# Fitting a minibinder to a Microcella sugar epimerase

The target is a sugar epimerase from Microcella, or possibly one domain of it. The site is a β-strand with helices on either side, and the binder is a 76-residue miniprotein.

Target sequence: MFAAGAGEGSGAERKLTLDRDGAILLADAAVQAGVRRYVMVSARRADTFDPDSDDVFQVYLRAKSEADAAVRAHDDLDWTIVRPGGLTNDEGTGRVQVGDDVFGTIPRADVAAVLYALLVTGRGVGAQFELVSGDTPIAEAVAGL

Starting binder: RRKRSIIHFDVSDEDELDLVREAHRYLAPRVKLPVRSVSSETGMPVHEEDLADMTSPNVEVFSSRQMPEARAALNQ

The two are predicted to dock like this:
């Protein structure tokens, strides 16, 4: 299938190359340009991929996990990795939950507000966290990072 | 001279692109974002309007689909 078919496997391999290599190249370009603050939006539970699976979603998770690891390896960046849960178009609530094992969804507006808070406060350098809707005001959640 | 920051959306489908669109919408009145155009002479992004504000962060926003543009913008 893999060698002979090339269809689904080919597309999955291209996705892995684009996402992983893209993160590596952009992080290197940021360093070369003297830009240290680097906030990457990744995916919740990217590290849970099945390395033996050719399933497109598992290859997608692997690419995200490898991109995250490449960014984390940069000691010359002030990086933050945000892993949002399932995205919704609901009105933002201004309240979230951050952590390593959180489940749920989050309005895109609240993700944007978290990104803004990370930029203006400078918090979260060296942090990777999952992000979903919750009970904590965004300013408080970001300050705790 | 303000420090530049990067937001990188490691995204590859339309559902995730809606997040990129929302982030632009949210950030535009709050931070300095580059206008997404390319100079016909240099191939580099060009800002059409640039409000200097010492308290506003200078933010470059990229997605996985914009790597050539990202490299060009960062090298300006």
């Amino acid at each position: 299938m893999f060698a002979a078919g090339a269809g689904e496997g080919s597309g999955a391999e291209r996705k892995l190359t684009l996402d992983r290599d893209g993160a590596i190249l952009l992080a290197d370009a940021a360093v070369q340009a003297g830009v240290r603050r680097y906030v990457m939006v990744s995916a919740r539970r990217a590290d849970t991929f099945d390395p033996d699976s050719d399933d497109v979603f598992q290859v997608y998770l692997r690419a995200k996990s490898e991109a995250d690891a490449a960014v984390r390896a940069h000691d010359d960046l002030d990086w933050t990795i945000v892993r949002p849960g399932g995205l919704t178009n609901d009105e933002g609530t201004g309240r979230v939950q951050v952590g390593d094992d959180v489940f749920g969804t989050i309005p895109r507006a609240d993700v944007a507000a978290v990104l803004y808070a990370l930029l203006v406060t400078g918090r979260g350098v060296g942090a990777q966290f999952e992000l979903v809707s919750g009970d904590t005001p965004i300013a408080e959640a970001v300050a705790g990072l | 001279r303000r420090k530049r920051s990067i937001i990188h959306f490691d995204v590859s489908d339309e559902d995730e692109l809606d997040l990129v669109r929302e982030a632009h919408r949210y950030l535009a009145p709050r931070v300095k974002l580059p206008v997404r155009s390319v100079s016909s002479e240099t191939g580099m992004p060009v800002h059409e309007e640039d409000l200097a504000d010492m308290t506003s962060p200078n933010v470059e926003v990229f997605s996985s689909r914009q790597m050539p543009e990202a490299r060009a913008a960062l090298n300006q």

All structures and binding outcomes here are computed predictions, with nothing measured in the lab.

The binder's first strand pairs with the target's Arg37 to Val41 through backbone hydrogen bonds. Its first helix lies along the target helix carrying Arg108 and Tyr116, while its third meets the helix carrying Leu26 and Ala29. Each trial makes one or two swaps in the parent, the best binder so far.

## Trial 1: D18L and L19F

In the binder's first helix, Asp18 rests against target Arg108, and Leu19 sits among target Leu87, Arg108 and Val111. With both swaps, predicted binding is far weaker. The variant has no reliable pose. Crowding by phenylalanine or the loss of an acid beside Arg108 could be responsible.

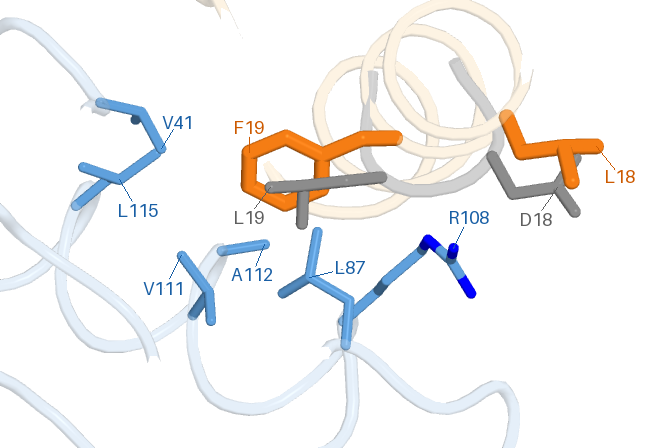
L19F and D18L near target Leu87, Arg108 and Val111, with old side chains gray, new ones orange and target residues blue. Here and below, any dashes link polar atoms that lie close in one sampled model; some don't hold up in repeat predictions, and the text doesn't count them.

## Trial 2: D15V and V59Y

Binder Asp15, in the first helix, forms a salt bridge with target Arg108, and Val59, in the binder's third strand, touches target Leu119. The variant scores about level with the parent, which stays. Val15 keeps a backbone hydrogen bond to Arg108 without the salt bridge, and Tyr59 finds no lasting contact. Neither lost interaction seems essential.

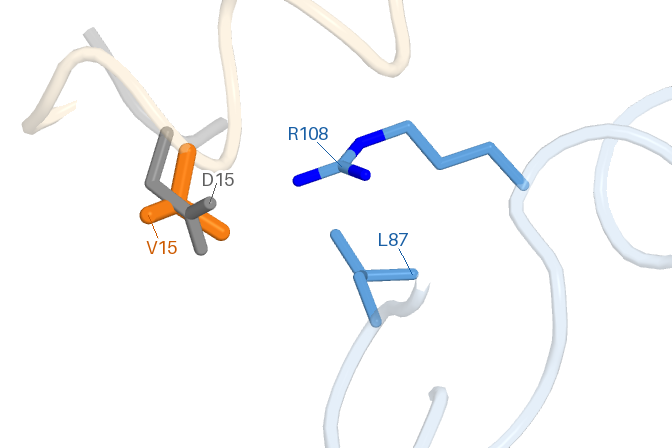
D15V beside target Leu87 and Arg108.

## Trial 3: F9H and D15E

Phe9, on the binder's pairing strand, lies against target Val41 and Leu115, while binder Asp15 bridges to target Arg108. This pair scores far below the parent and cannot be placed with confidence. A polar histidine between hydrophobic side chains is a plausible cause, though the longer glutamate may contribute.

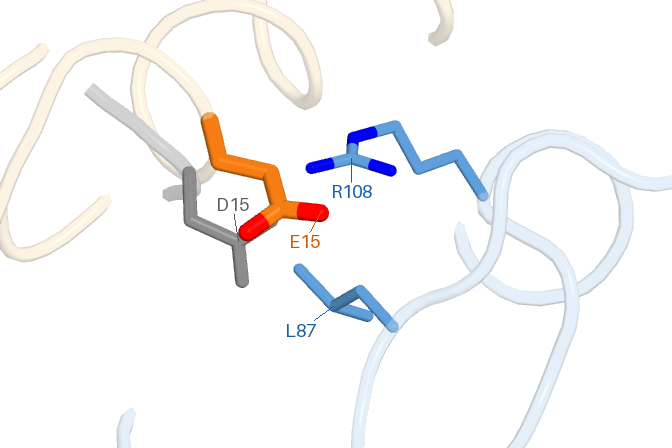
D15E beside target Leu87 and Arg108.

## Trial 4: Y26R

Tyr26, in the binder's first helix, covers target Ala112, Ala113 and Tyr116. With arginine there, the design is expected to be a much weaker binder. No dependable pose emerges, so it is only an inference that this parent relies on the ring covering that largely nonpolar patch.

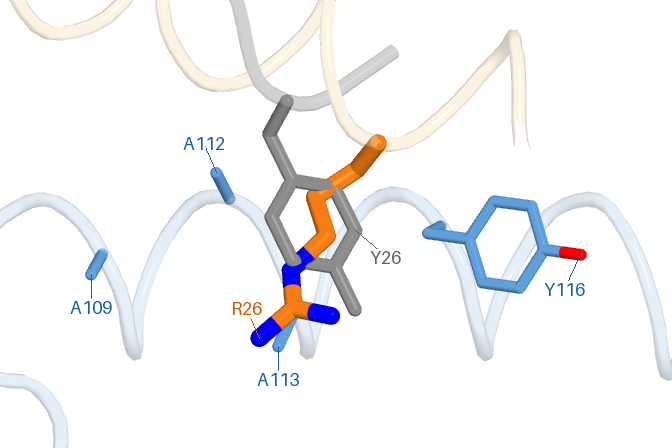
Y26R facing target Ala112, Ala113 and Tyr116.

## Trial 5: E22A and V31I

Glu22, in the binder's first helix, touches target Arg108 and Ala109, and Val31, in the following loop, touches target Tyr116. Predicted binding is essentially unchanged, and neither swap is kept. Ala22 still reaches Arg108 and Ile31 still meets Tyr116, although binder Ile7 loses touch with target Leu115. The acid at position 22 appears dispensable.

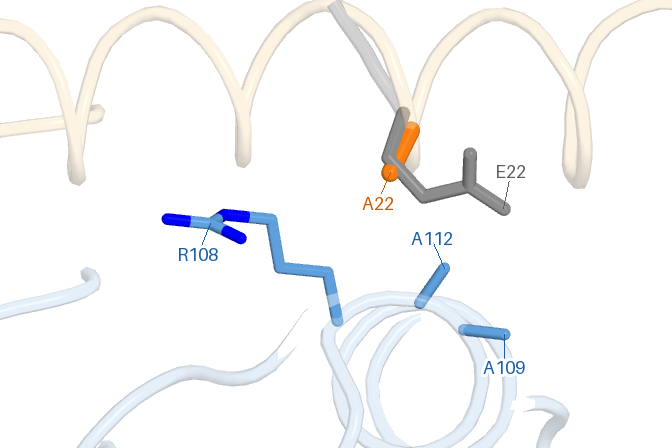
E22A near target Arg108, Ala109 and Ala112.

## Trial 6: R4H

Binder Arg4 sits in the loop before the pairing strand, against target Val35. Histidine scores about the same, so the parent stands. The new ring also touches Val35, suggesting that this contact does not need arginine's length or charge.

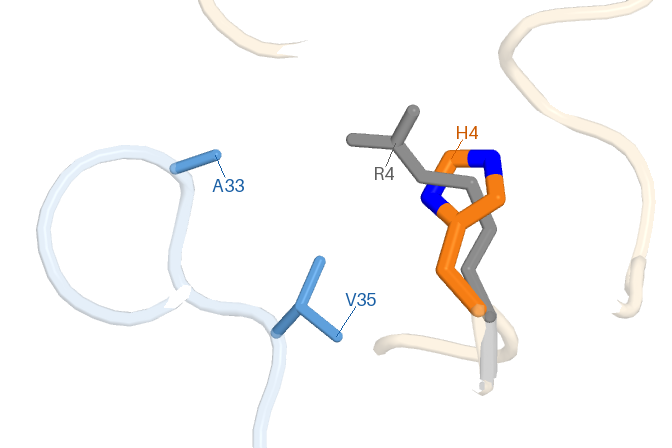
R4H next to target Ala33 and Val35.

## Trial 7: R4Q

The same binder arginine beside target Val35 now becomes glutamine. Predicted binding hardly moves, and the swap is set aside. Gln4 retains the contact, so these polar side chains seem to serve about equally well.

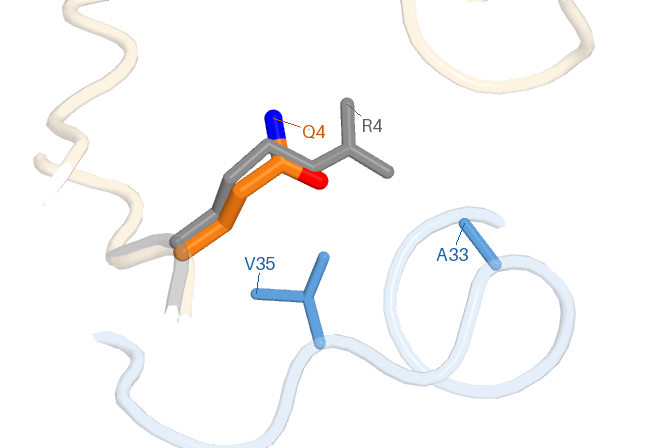
R4Q next to target Ala33 and Val35.

## Trial 8: A23W and V31L

Ala23, in the binder's first helix, only grazes target Ala112, while binder Val31 leans on target Tyr116. The variant scores below the parent. Trp23 reaches target Ala112, Leu115, Tyr116 and Leu119, and Leu31 stays on Tyr116, so the contacts alone do not explain the drop. Perhaps the bulky ring disturbs how the helices fit, but the swaps are not tested separately.

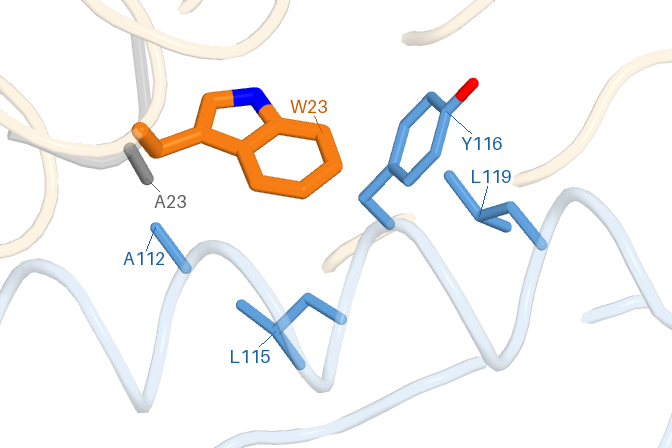
A23W among target Ala112, Leu115, Tyr116 and Leu119.

## Trial 9: E22R

This swap reverses the charge of binder Glu22, which lies against target Arg108 and Ala109. Predicted binding is much weaker, with no trustworthy pose. Since alanine was tolerated here, losing the acid is a less likely cause than bringing a large positive side chain up to Arg108.

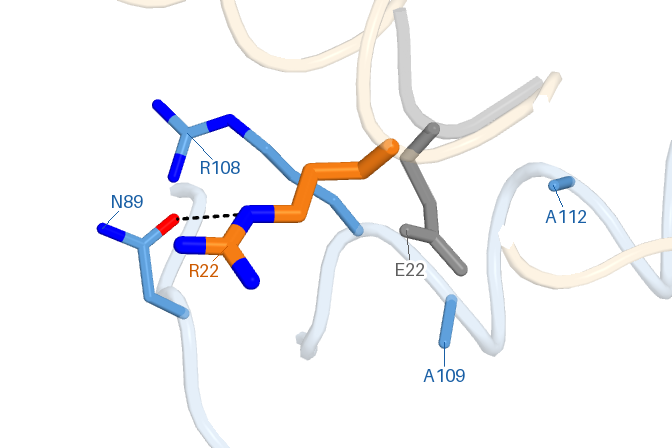
E22R near target Asn89, Arg108 and Ala109.

## Trial 10: L19F

Binder Leu19, nestled among target Leu87, Arg108 and Val111, now changes alone. The design is expected to be a weaker binder, and its placement is uncertain. A rigid ring probably fits this spot less well than leucine does. The larger drop in trial 1 suggests that D18L added a cost there.

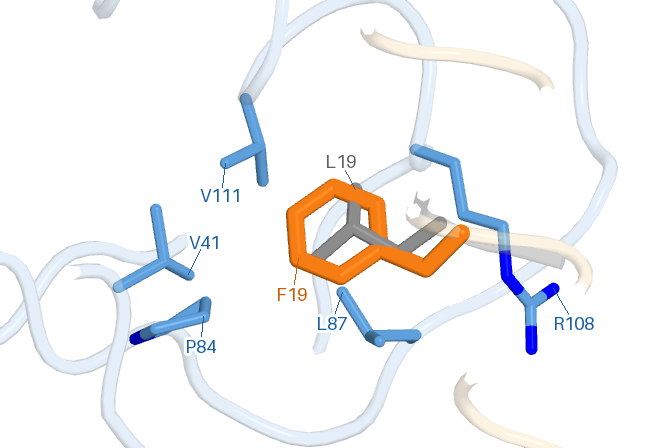
L19F among target Leu87, Arg108 and Val111.

## Trial 11: D10S

Asp10, on the binder's pairing strand, makes backbone hydrogen bonds with target Val41 and Lys64, but also lies near the negative charge of target Asp19. With serine, predicted binding is stronger, and this design becomes the parent. Ser10 keeps those bonds and adds another hydrogen bond to Lys64. The small, neutral hydroxyl likely relieves repulsion while still suiting a polar neighborhood.

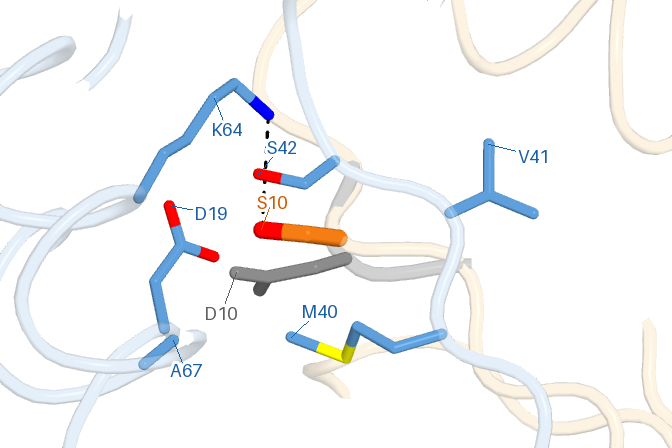
D10S near target Asp19, Val41 and Lys64.

## Trial 12: Y26R

With Ser10 in place, arginine again replaces binder Tyr26 over target Ala112, Ala113 and Tyr116. The result scores far below the parent and again lacks a reliable pose. Ser10 apparently cannot make up for the missing ring.

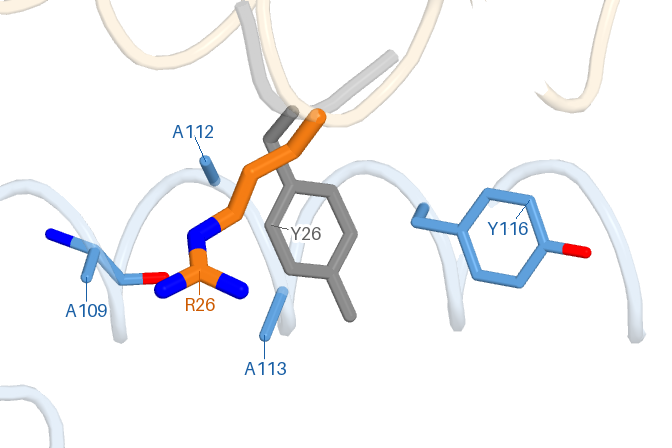
Y26R beside target Ala109, Ala112, Ala113 and Tyr116.

## Trial 13: L27W and F62I

Leu27, in the binder's first helix, meets target Tyr116, and Phe62, in its third strand, meets target Leu26. Together the swaps make predicted binding far weaker, leaving no clear pose to inspect. Tryptophan may crowd one side of the site, or isoleucine may leave a gap on the other.

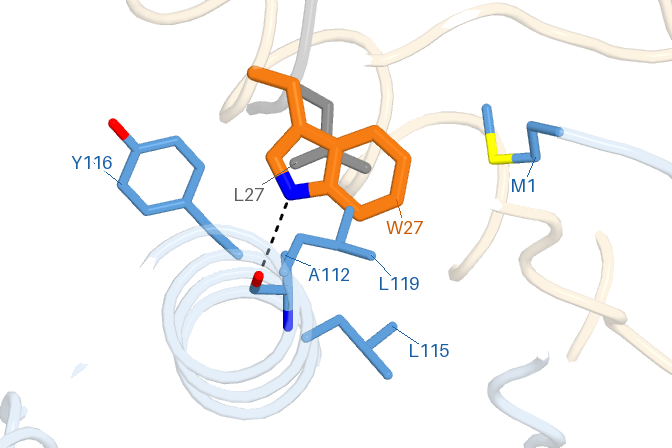
L27W near target Leu115, Tyr116 and Leu119.

## Trial 14: Y26R and E41Y

Binder Tyr26 covers target Ala112, Ala113 and Tyr116, whereas Glu41, in the binder's second strand, has no consistent target contact. The pair scores above the parent, and both swaps carry forward. Arg26 lies on the two alanines, Tyr41 brushes target Leu18 and Asp19, and binder Ile6 gains a contact with target Leu26.

Only E41Y separates this variant from trial 12, so it accounts for the recovery when Arg26 is present. Its faint contacts hardly explain so large a shift, though removing another acid near target Asp19 may help. Whether Arg26 is useful or merely tolerated remains open.

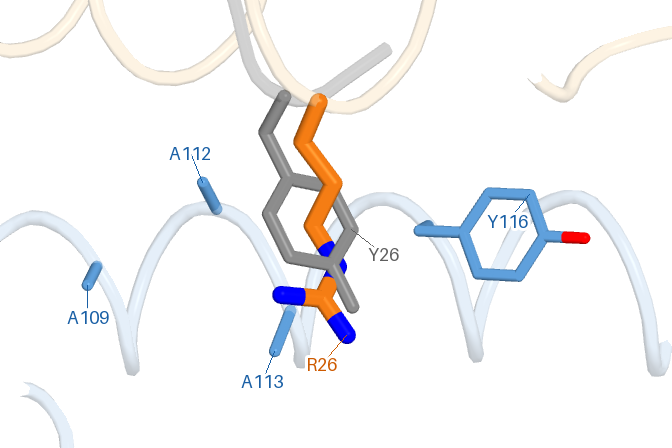
Y26R alongside target Ala109, Ala112, Ala113 and Tyr116.

## Trial 15: L19Y and R71D

Binder Leu19 fits among target Leu87, Arg108 and Val111, and Arg71, in the binder's third helix, touches target Ala29. The variant is expected to be a far weaker binder and has no convincing pose. This agrees with the earlier trouble with a ring at position 19, although the short, acidic Asp71 could also matter.

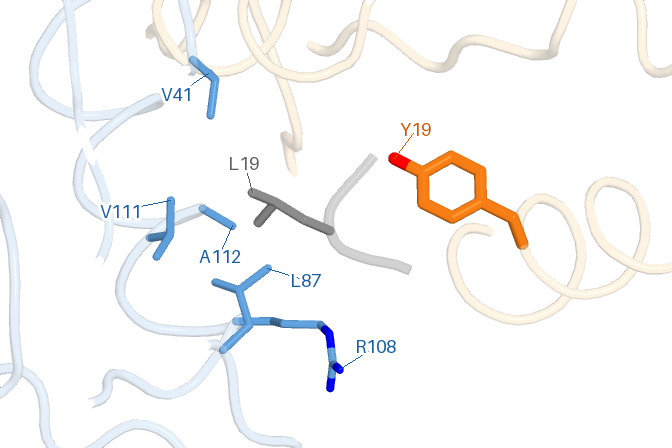
L19Y, laid onto the parent's pose, near target Leu87, Arg108 and Val111.

## Trial 16: S10D

In the current parent, binder Ser10 hydrogen bonds to target Asp19 and Lys64 and pairs with the backbone of target Val41. Restoring aspartate makes predicted binding much weaker, and the pose becomes unreliable. The likely reason mirrors trial 11: Asp19 loses a hydrogen bond partner and faces a like charge instead.

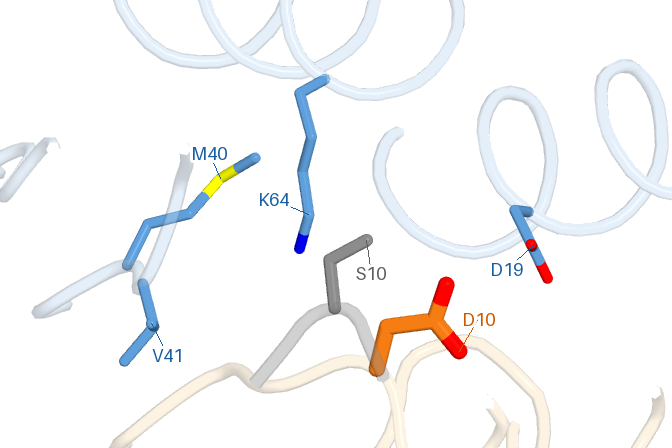
S10D near target Asp19, Val41 and Lys64.

## Trial 17: S12E and E22Q

Ser12, in the loop after the binder's pairing strand, touches target Tyr60, and binder Glu22 touches target Arg108 and Ala109. The design scores far below the parent, without a settled pose. Alanine's acceptability at position 22 casts suspicion on Glu12, which adds bulk and negative charge in the region of target Asp19, but neither swap is isolated.

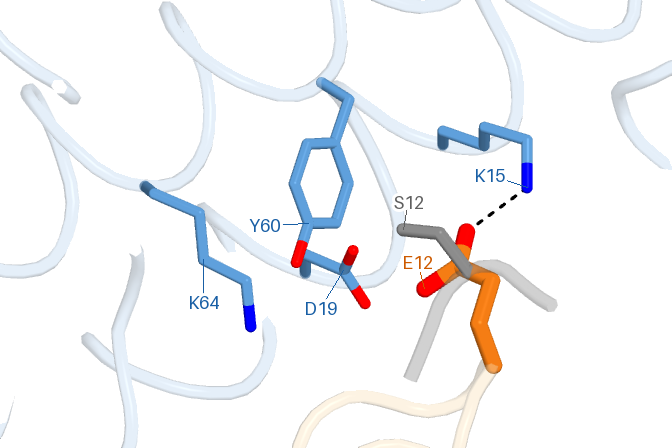
S12E near target Lys15, Asp19, Tyr60 and Lys64.

## Trial 18: R4I

Binder Arg4 touches target Val35 and, in this parent, hydrogen bonds to the backbone of target Ala33. Isoleucine makes predicted binding far stronger, and the swap is kept. Ile4 gives up the hydrogen bond but stays on Val35. Elsewhere, binder Ile7 gains target Val41 and loses Leu119, while binder Met67 and Leu74 pick up target Gly22 and Ala30, respectively.

A branched hydrocarbon probably suits valine better than a polar side chain does, and it may steady the adjoining strand. That fits the lack of change with histidine and glutamine, although they were tried on an earlier parent.

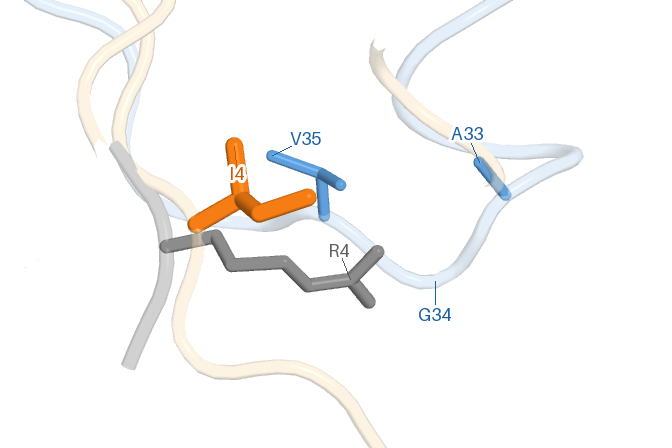
R4I next to target Ala33, Gly34 and Val35.

## The final design

The best design comes from trial 18 and carries R4I, D10S, Y26R and E41Y. It is expected to be a far stronger binder than the start, and its interface is predicted with confidence.

Final binder: RRKISIIHFSVSDEDELDLVREAHRRLAPRVKLPVRSVSSYTGMPVHEEDLADMTSPNVEVFSSRQMPEARAALNQ

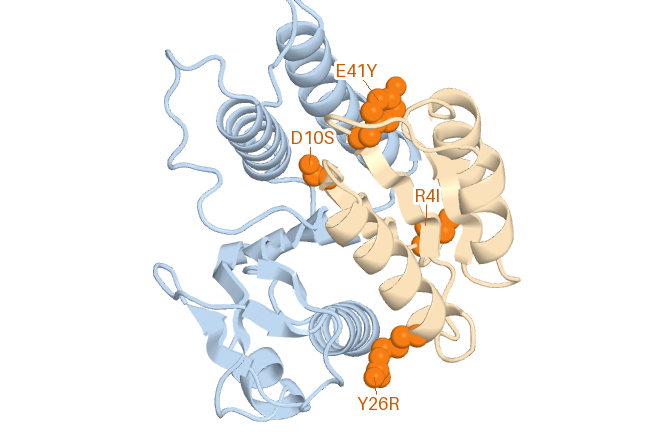
The whole final complex, with the target pale blue, the binder pale orange and side chains that differ from the start as orange spheres.

## What this target wants from a binder

The predictions favor a paired strand flanked by hydrophobic packing. Binder Ile6, His8 and Ser10 hydrogen bond to the backbone of target Arg37, Val39 and Val41, while binder Ile7 and Phe9 lie against target Val41 and Leu115. The clearest gains from single swaps sit at the ends of this stretch: a branched hydrophobic residue at position 4, facing target Val35, and a small, neutral hydrogen bonding residue at position 10, between target Asp19 and Lys64.

Along the binder's first helix, they favor moderate size: leucine at 19 against target Leu87 and Val111, probably a small residue at 23, and aliphatic residues at 27 and 31 against target Tyr116. Position 26 covers target Ala112 and Ala113 with tyrosine, or with arginine when E41Y accompanies it. The salt bridge from binder Asp15 appears optional.

The predictions argue against aspartate at binder position 10, arginine at 22 and aromatic rings at 19. Histidine at 9, glutamate at 12 and tryptophan at 23 or 27 also look risky, although that evidence comes only from paired swaps.